User: A tryptophan sits among arginines at the binding site of my target, a GIY-YIG domain-containing protein from the PVC group.

The target sequence is: MAKQLRYRLCRKSGRYPAWLDQVRRKSGAYVIRDRATHATLYVGESHTGRLGKTITRHFQAWTGKTAGDTFRRGRVEVAVIPCPPASAVACQERLIRRLRPPGNQYGTGEEAPF

The starting minibinder, 68 residues long, is: SLADLYEEIVFAYLELLMYLLKKNKDNPERRAILSKEMEDLFDIWMEFWNRVIDALDEEEEEEEEESQ

Folding the sequences together gives this model.
């Protein structure tokens, strides 16, 4: 299948895994998928060196009104790809084009920046 | 580390390809070549990064088992 990404749980023991700390201050793109179905749920980016914080905001307390932005840690898996700040949006757009996630409203099939 | 050096090299090449795409906005033939090169580099980088994350995950699992 997609051998290009490795997805991991962010275990719910209160502490985030070490790989998340490794990318904490990096820029890049990330993908969130359903743990059970492997369906891609969301593709995001950080071009400001805030990958860790940007990812963990998706696991904040459930608000009930913003379902697309919030996921339960035990129900999803995350893959992360560091890239230069200037390329983070382009990396995100490439992933959206390849994975076509329903949670991203602009999966354009048109010309990407690269 | 070698991983850090490889990251620096890959990122420098990604940035160069982005710059060249900008400079050749009116040359579709060159843009197609540059775009393919960029897609190839992105795939290589993703495979490498997947292995880095796998190693970190394995290290953490070993530490937790030994601490229990």
């Amino acid at each position: 299948m997609a051998k290009q990404l490795r997805y991991r749980l962010c275990r719910k023991s209160g502490r985030y895994p070490a790989w998340l700390d490794q990318v904490r201050r990096k820029s890049g793109a990330y993908v969130i998928r359903d743990r059970a179905t492997h369906a891609t749920l969301y593709v995001g980016e950080s071009h400001t060196g805030r990958l860790g914080k940007t990812i963990t905001r998706h696991f904040q307390a459930w608000t009930g009104k913003t379902a697309g932005d919030t996921f339960r840690r035990g129900r999803v898996e995350v893959a992360v790809i560091p890239c230069p700040p200037a390329s983070a949006v382009a990396c995100q757009e490439r992933l959206i084009r390849r994975l076509r996630p329903p949670g991203n409203q602009y999966g354009t099939g048109e010309e990407a920046p690269f | 580390s070698l991983a850090d050096l490889y990251e620096e090299i890959v990122f420098a090449y990604l940035e160069l390809l982005m710059y060249l795409l900008k400079k050749n906005k009116d040359n579709p033939e060159r843009r197609a070549i540059l775009s393919k090169e960029m897609e190839d580099l992105f795939d290589i980088w993703m495979e490498f990064w997947n292995r880095v994350i796998d190693a970190l995950d394995e290290e953490e699992e070993e530490e937790e088992e030994e601490s229990q």

How do they fit together?

Expert: The binder's second helix runs from target W19 and the nearby arginines R6 and R8, across target I81 and P82, to target R94 and R98. Its first helix touches target K26, P84 and F114, among others. All structures here are computed, and each mutation's effect is inferred from the predicted interface rather than measured. Each step mutates the best binder so far, the baseline.

User: Are E39D and I53M likely to hurt the interaction?

Expert: No, they are predicted to help, and both enter the baseline. E39 lies against target R94 with a backbone hydrogen bond, whereas the shorter D39 forms salt bridges with target R94 and R98. M53 keeps isoleucine's contacts with target R8 and W19. Better charge pairing may explain the gain, although binder D43 loses its bridge to target R94 and neither mutation is tested alone.

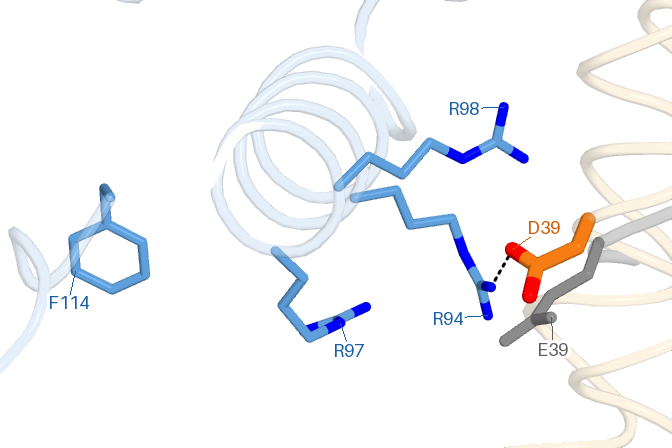
E39D is shown near target R94, R98 and F114, with the old side chain gray, the new one orange and target residues blue. Only one of the repeated predictions is pictured each time, with dashes for its possible hydrogen bonds; the discussion ignores those that don't recur across predictions.

User: Does the W49T, D54E variant lose or gain affinity relative to the baseline?

Expert: It loses a great deal of predicted affinity, so the baseline stands. Binder W49 spans target Q22, V23, K26 and P82, while the small threonine reaches only P82. D54 pairs with target R6 and R8, but E54 holds only R6. Either loss could matter.

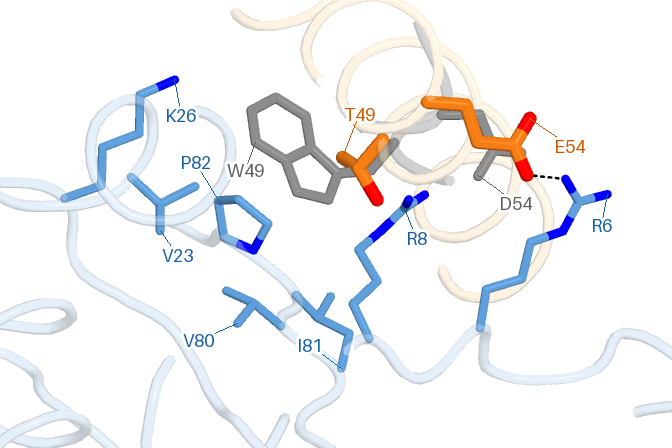
W49T and D54E are shown with target R6, R8, V23, K26 and P82.

User: Tell me if D43Q with E60M compromises binding.

Expert: Yes, predicted binding is severely compromised, and neither is kept. D43 pairs with target R98, while E60 pairs with target R11 and hydrogen-bonds to the backbone of target A18. Removing both charges plausibly weakens attraction to this basic surface, but the variant's placement is too uncertain to describe new contacts.

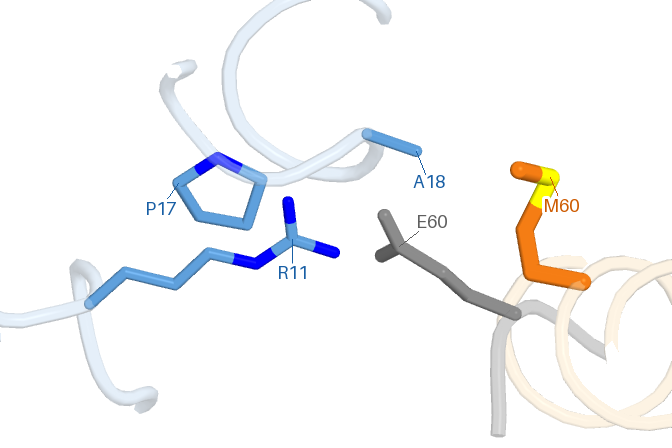
E60M is shown beside target R11, P17 and A18.

User: Do D57E and E62S reduce affinity for the target?

Expert: No, they raise the predicted affinity, and both carry forward. The longer E57 preserves aspartate's salt bridge to target R8 and also rests against that arginine and target W19. Binder W45 and N50 gain contacts too. Position 62 has no consistent partner before or after, so the extra reach at 57 is the likelier, though unproven, cause.

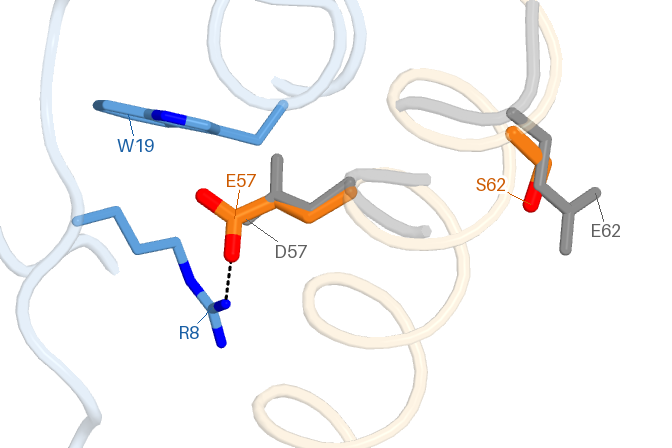
D57E and E62S are shown with target R8 and W19.

User: How do E15R and F42Y affect recognition of the target?

Expert: Recognition is predicted to suffer, so both are dropped. Position 15 touches target P84 either way. F42 nestles among target I81, C91, R94, L95 and R98, but tyrosine retains only C91 and R94. Its hydroxyl may be hard to accommodate in this largely nonpolar pocket.

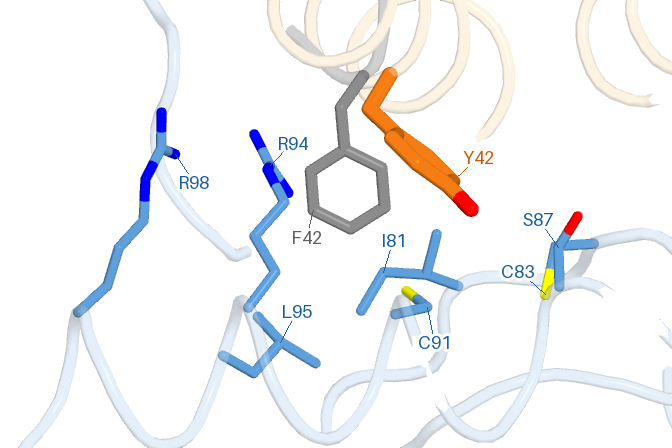
F42Y is shown among target I81, C91, R94, L95 and R98.

User: Is E7Y with L21I likely to hurt the interaction?

Expert: Yes, it is expected to hurt badly, and the baseline stays. Position 7 trades a salt bridge with target K26 for contacts with target C83 and P84, including a backbone hydrogen bond. I21 loses leucine's contact with target F114. Binder L14 and E15 also leave target P84, suggesting that the first helix sits less well.

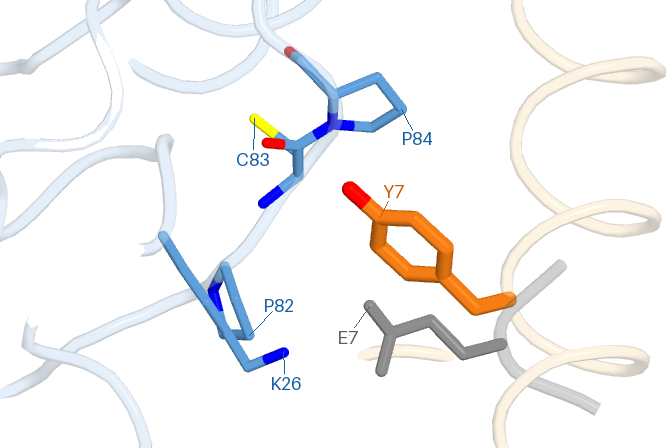
E7Y is shown with target K26, P82, C83 and P84.

User: Does the D43W, N50L, D54Y variant lose or gain affinity?

Expert: It loses heavily in the prediction and is set aside. D43 and D54 supply salt bridges to target R98, R6 and R8, and N50 hydrogen-bonds to the target backbone at Q4 and R6. The uncharged aromatics and leucine cannot reproduce those bonds, which may explain the loss. No reliable arrangement emerges for the variant.

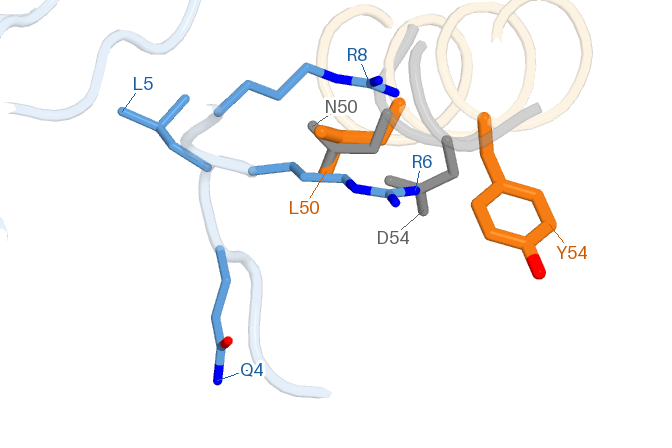
N50L and D54Y are shown against target Q4, L5, R6 and R8.

User: Tell me if E47A, D54K and L56R compromise binding.

Expert: Yes, modelled binding is far weaker, and none is retained. K54 puts a positive charge near target R6, where aspartate pairs with both R6 and R8, so repulsion is a likely contributor. A47 gives up glutamate's contact with target K3 and only grazes target Q4. R56, like leucine, touches target Q22.

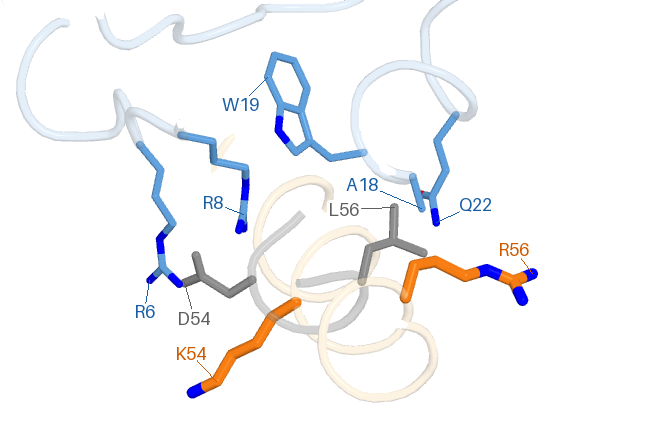
D54K and L56R are shown with target R6, R8, W19 and Q22.

User: Do W45R and M53Q reduce affinity?

Expert: Yes, they reduce the computed affinity, leaving the baseline unchanged. R45 keeps the hydrogen bond to the backbone of target P82 but loses tryptophan's packing against target I81 and P82. Q53 retains methionine's contacts with target R8 and W19 and adds a hydrogen bond to R8. The missing ring seems the likelier cause, especially as binder W49 also loses contacts.

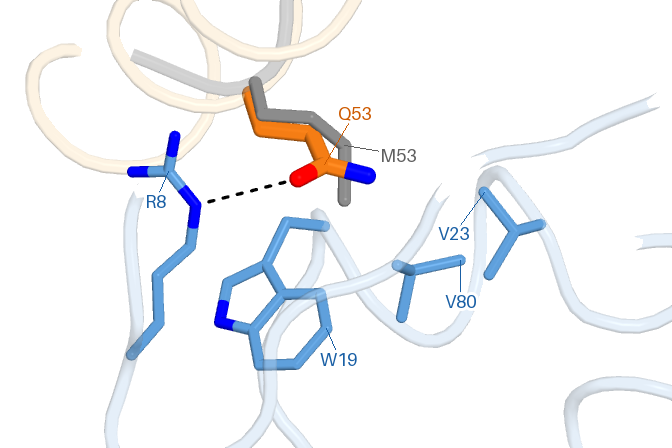
M53Q is shown with target R8, W19, V23 and V80.

User: What do E7D and F42E do to recognition?

Expert: Predicted recognition suffers greatly, and both are discarded. D7 maintains the salt bridge to target K26. E42, however, leaves phenylalanine's pocket around target I81 and L95 for target P84 and S87, and the binder shifts. The cost of burying a charge there is a reasonable explanation.

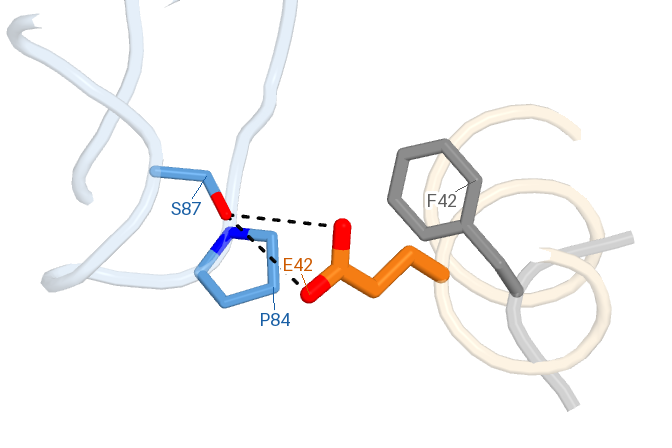
F42E is shown near target P84 and S87, with the old binder laid onto the new pose.

User: Are F42M, M46I and E64G likely to hurt the interaction?

Expert: No, the predicted interaction stays about the same, and the baseline is not replaced. M42 keeps only target C91 and R94 from phenylalanine's contacts. I46 holds target L5 and I81 but loses K3, and G64 gives up a salt bridge to target R11. Staying hydrophobic at 42 and 46 may be enough here.

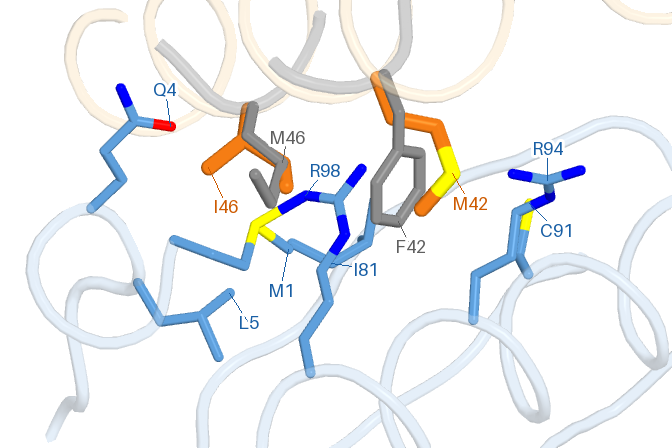
F42M and M46I are shown with target L5, I81, C91 and R94.

User: Does the L56Y, E60R variant lose or gain affinity?

Expert: It loses much of its predicted affinity and is dropped. Y56 adds a hydrogen bond to target Q22, which leucine simply touches. R60 still meets target A18 but loses glutamate's hydrogen bond there and its salt bridge to target R11. The charge reversal is a plausible cause, though tyrosine's bulk may contribute.

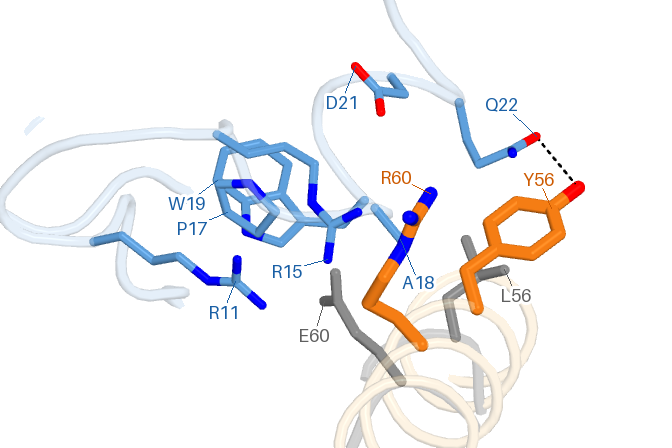
E60R and L56Y are shown near target R11, A18, W19 and Q22.

User: Tell me if D43E with L56Y compromises binding.

Expert: Yes, predicted binding falls sharply, so neither is adopted. E43 stays against target K3 but lacks aspartate's bridge to target R98 in this model. Y56 again hydrogen-bonds to target Q22, while binder F42, W45 and M46 lose some packing. Appearing in successive large losses makes L56Y suspect, without isolating it.

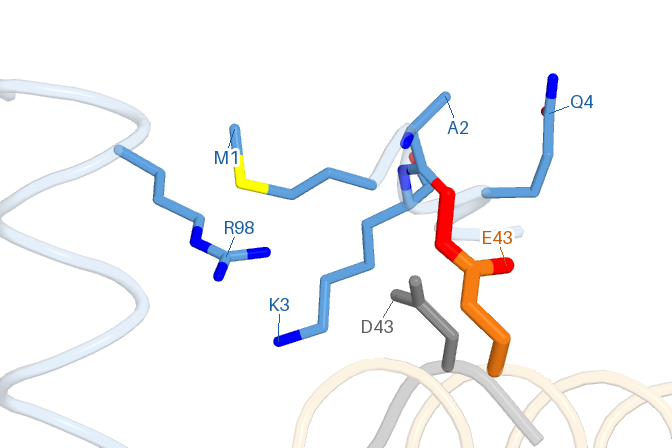
D43E is shown with target K3, Q4 and R98.

User: Do S35D and E60R reduce affinity?

Expert: Yes, computed affinity drops steeply, and the baseline holds. D35 forms a salt bridge with target R94, which serine only brushes. R60, though, replaces glutamate's pairing with target R11 by a positive charge close to target R11 and R15. Together with the earlier changes at 60, this suggests that the position needs an acid.

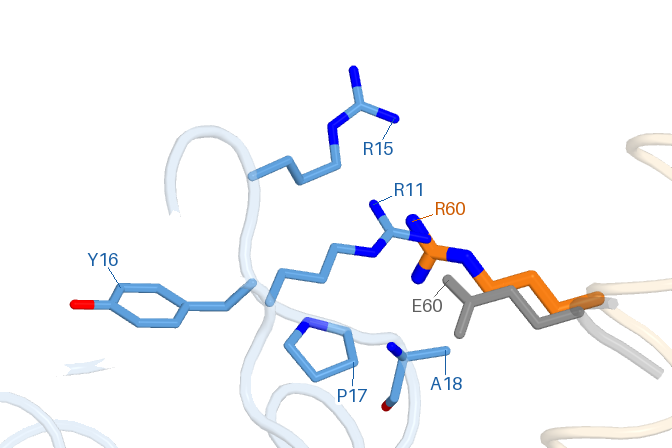
E60R is shown beside target R11, R15, P17 and A18.

User: How do F42M, W49H and M53S affect recognition?

Expert: Recognition looks essentially the same in the prediction, and the baseline remains. M42 leaves phenylalanine's pocket for target M1, H49 keeps only target P82 of tryptophan's partners, and S53 retains target R8 but loses W19. The contacts do not explain this tolerance. T49 also keeps only P82, so lost packing at 49 may not account for that earlier step's large drop.

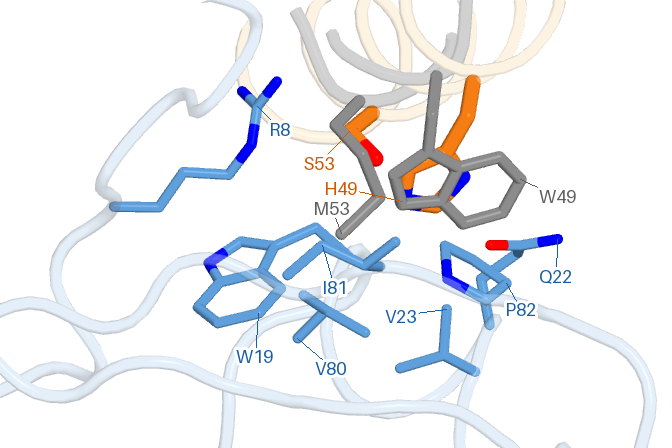
W49H and M53S are shown with target R8, W19, V23 and P82.

User: Is M46L with M53V likely to hurt the interaction?

Expert: Yes, a large loss is predicted, and neither is kept. L46 still touches target L5 and I81, exchanging K3 for Q4, and V53 still meets target R8 and W19. Yet the binder shifts, and its first helix loses contacts at target P82 and P84. Side-chain shape may matter, but the local contacts give no clear reason.

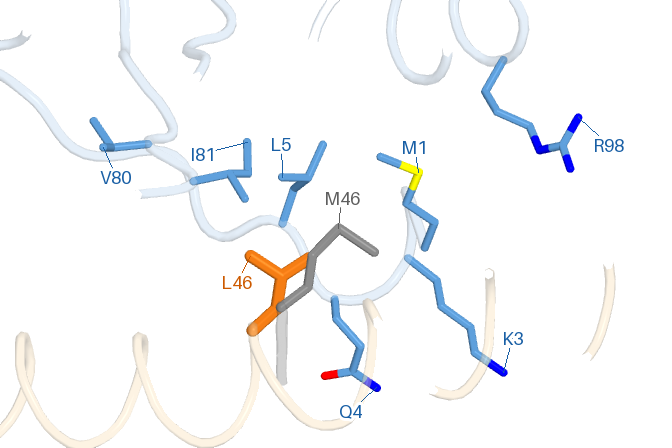
M46L is shown among target K3, Q4, L5 and I81.

User: Does the M53I, D54Y, E57D variant lose or gain affinity?

Expert: It is predicted to lose a great deal and is set aside. Positions 53 and 57 revert to their starting residues: I53 leaves target R8 and W19 and merely skims Q22, while D57 contacts target W19 and Q22 without bridging to R8. Y54 lies against target R6, R8 and W19 but cannot replace aspartate's salt bridges. Lost charge pairing probably contributes.

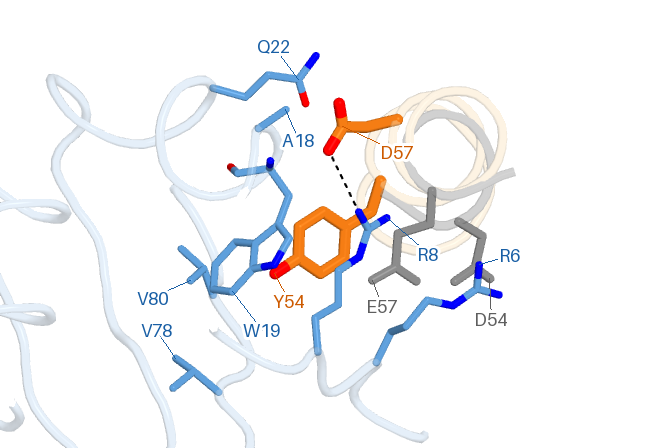
D54Y and E57D are shown near target R6, R8, W19 and Q22, with the old binder laid onto the new pose.

User: Do F42M and M46I by themselves reduce affinity?

Expert: No, they leave predicted affinity about as it is, and the baseline stays. M42 again keeps just target C91 and R94, and I46 preserves contact with target L5 and I81. The same pair with E64G fares similarly, so the salt bridge from binder E64 to target R11 appears dispensable in that setting.

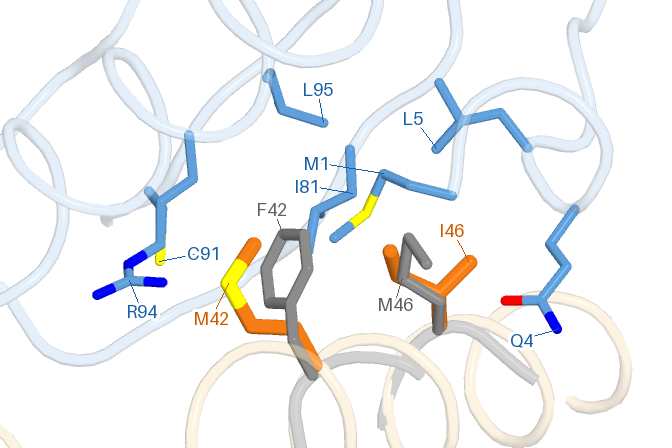
F42M and M46I are shown with target Q4, L5, I81, C91 and R94.

User: Tell me if L14F, M38F and D43E compromise binding.

Expert: They don't; they strengthen predicted binding, and all join the baseline. F38 keeps methionine's contacts with target R94 and F114 and extends across target S87, A90 and C91. F14 touches target P84 as leucine does, and E43 this time preserves the salt bridge to target R98. The ring's broader coverage at 38 is an appealing explanation, but no variant separates these mutations.

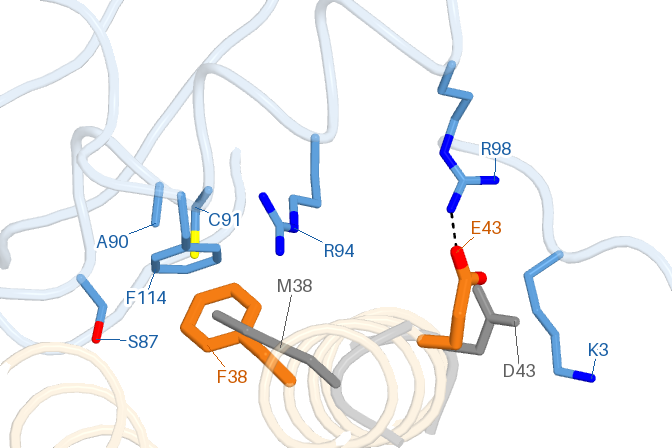
M38F and D43E are shown with target S87, A90, C91, R94, R98 and F114.

User: Which design is best overall?

Expert: The current baseline, which is predicted to bind far better than the start. It carries L14F, M38F, E39D, D43E, I53M, D57E and E62S.

Its sequence is: SLADLYEEIVFAYFELLMYLLKKNKDNPERRAILSKEFDDLFEIWMEFWNRVMDALEEEEESEEEESQ

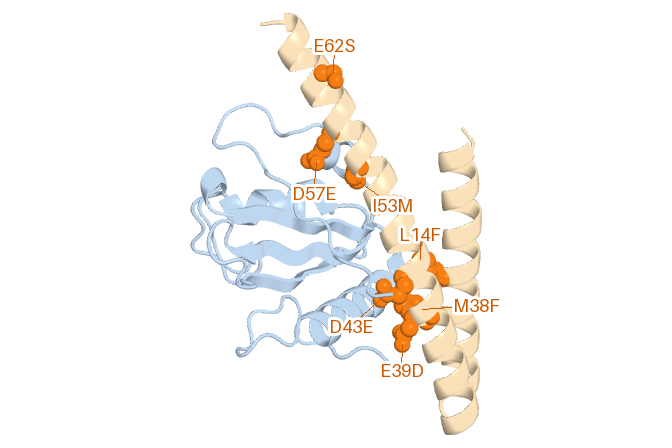
The final complex is shown with the target pale blue, the binder pale orange and the side chains that differ from the start as orange spheres.

User: What does this target want from a binder?

Expert: The predictions favor a hydrophobic helix face bordered by acids that meet the target's arginines, though grouped mutations leave individual preferences tentative. Binder D39 pairs with target R94, an acid at 43 with target R98, D54 with target R6 and R8, E57 with target R8, and E60 with target R11. Binder N50 adds hydrogen bonding to the target backbone.

For packing, they favor binder F38 and F42 against the target helix around C91, W45 and W49 near target P82, M46 against target L5 and I81, and M53 and L56 beside target W19. On the first helix, F11 and F14 cover target P84, and L21 meets target F114. Methionine at 42 is tolerated alongside either I46 or H49 with S53.

They disfavor tyrosine or glutamate at 42, arginine at 45, tyrosine at 56, and removing the negative charge at 43 or 60. Even conservative swaps need care: M46L with M53V displaces the modelled binder, and every variant that replaces D54, including the one with glutamate, is predicted to bind far worse.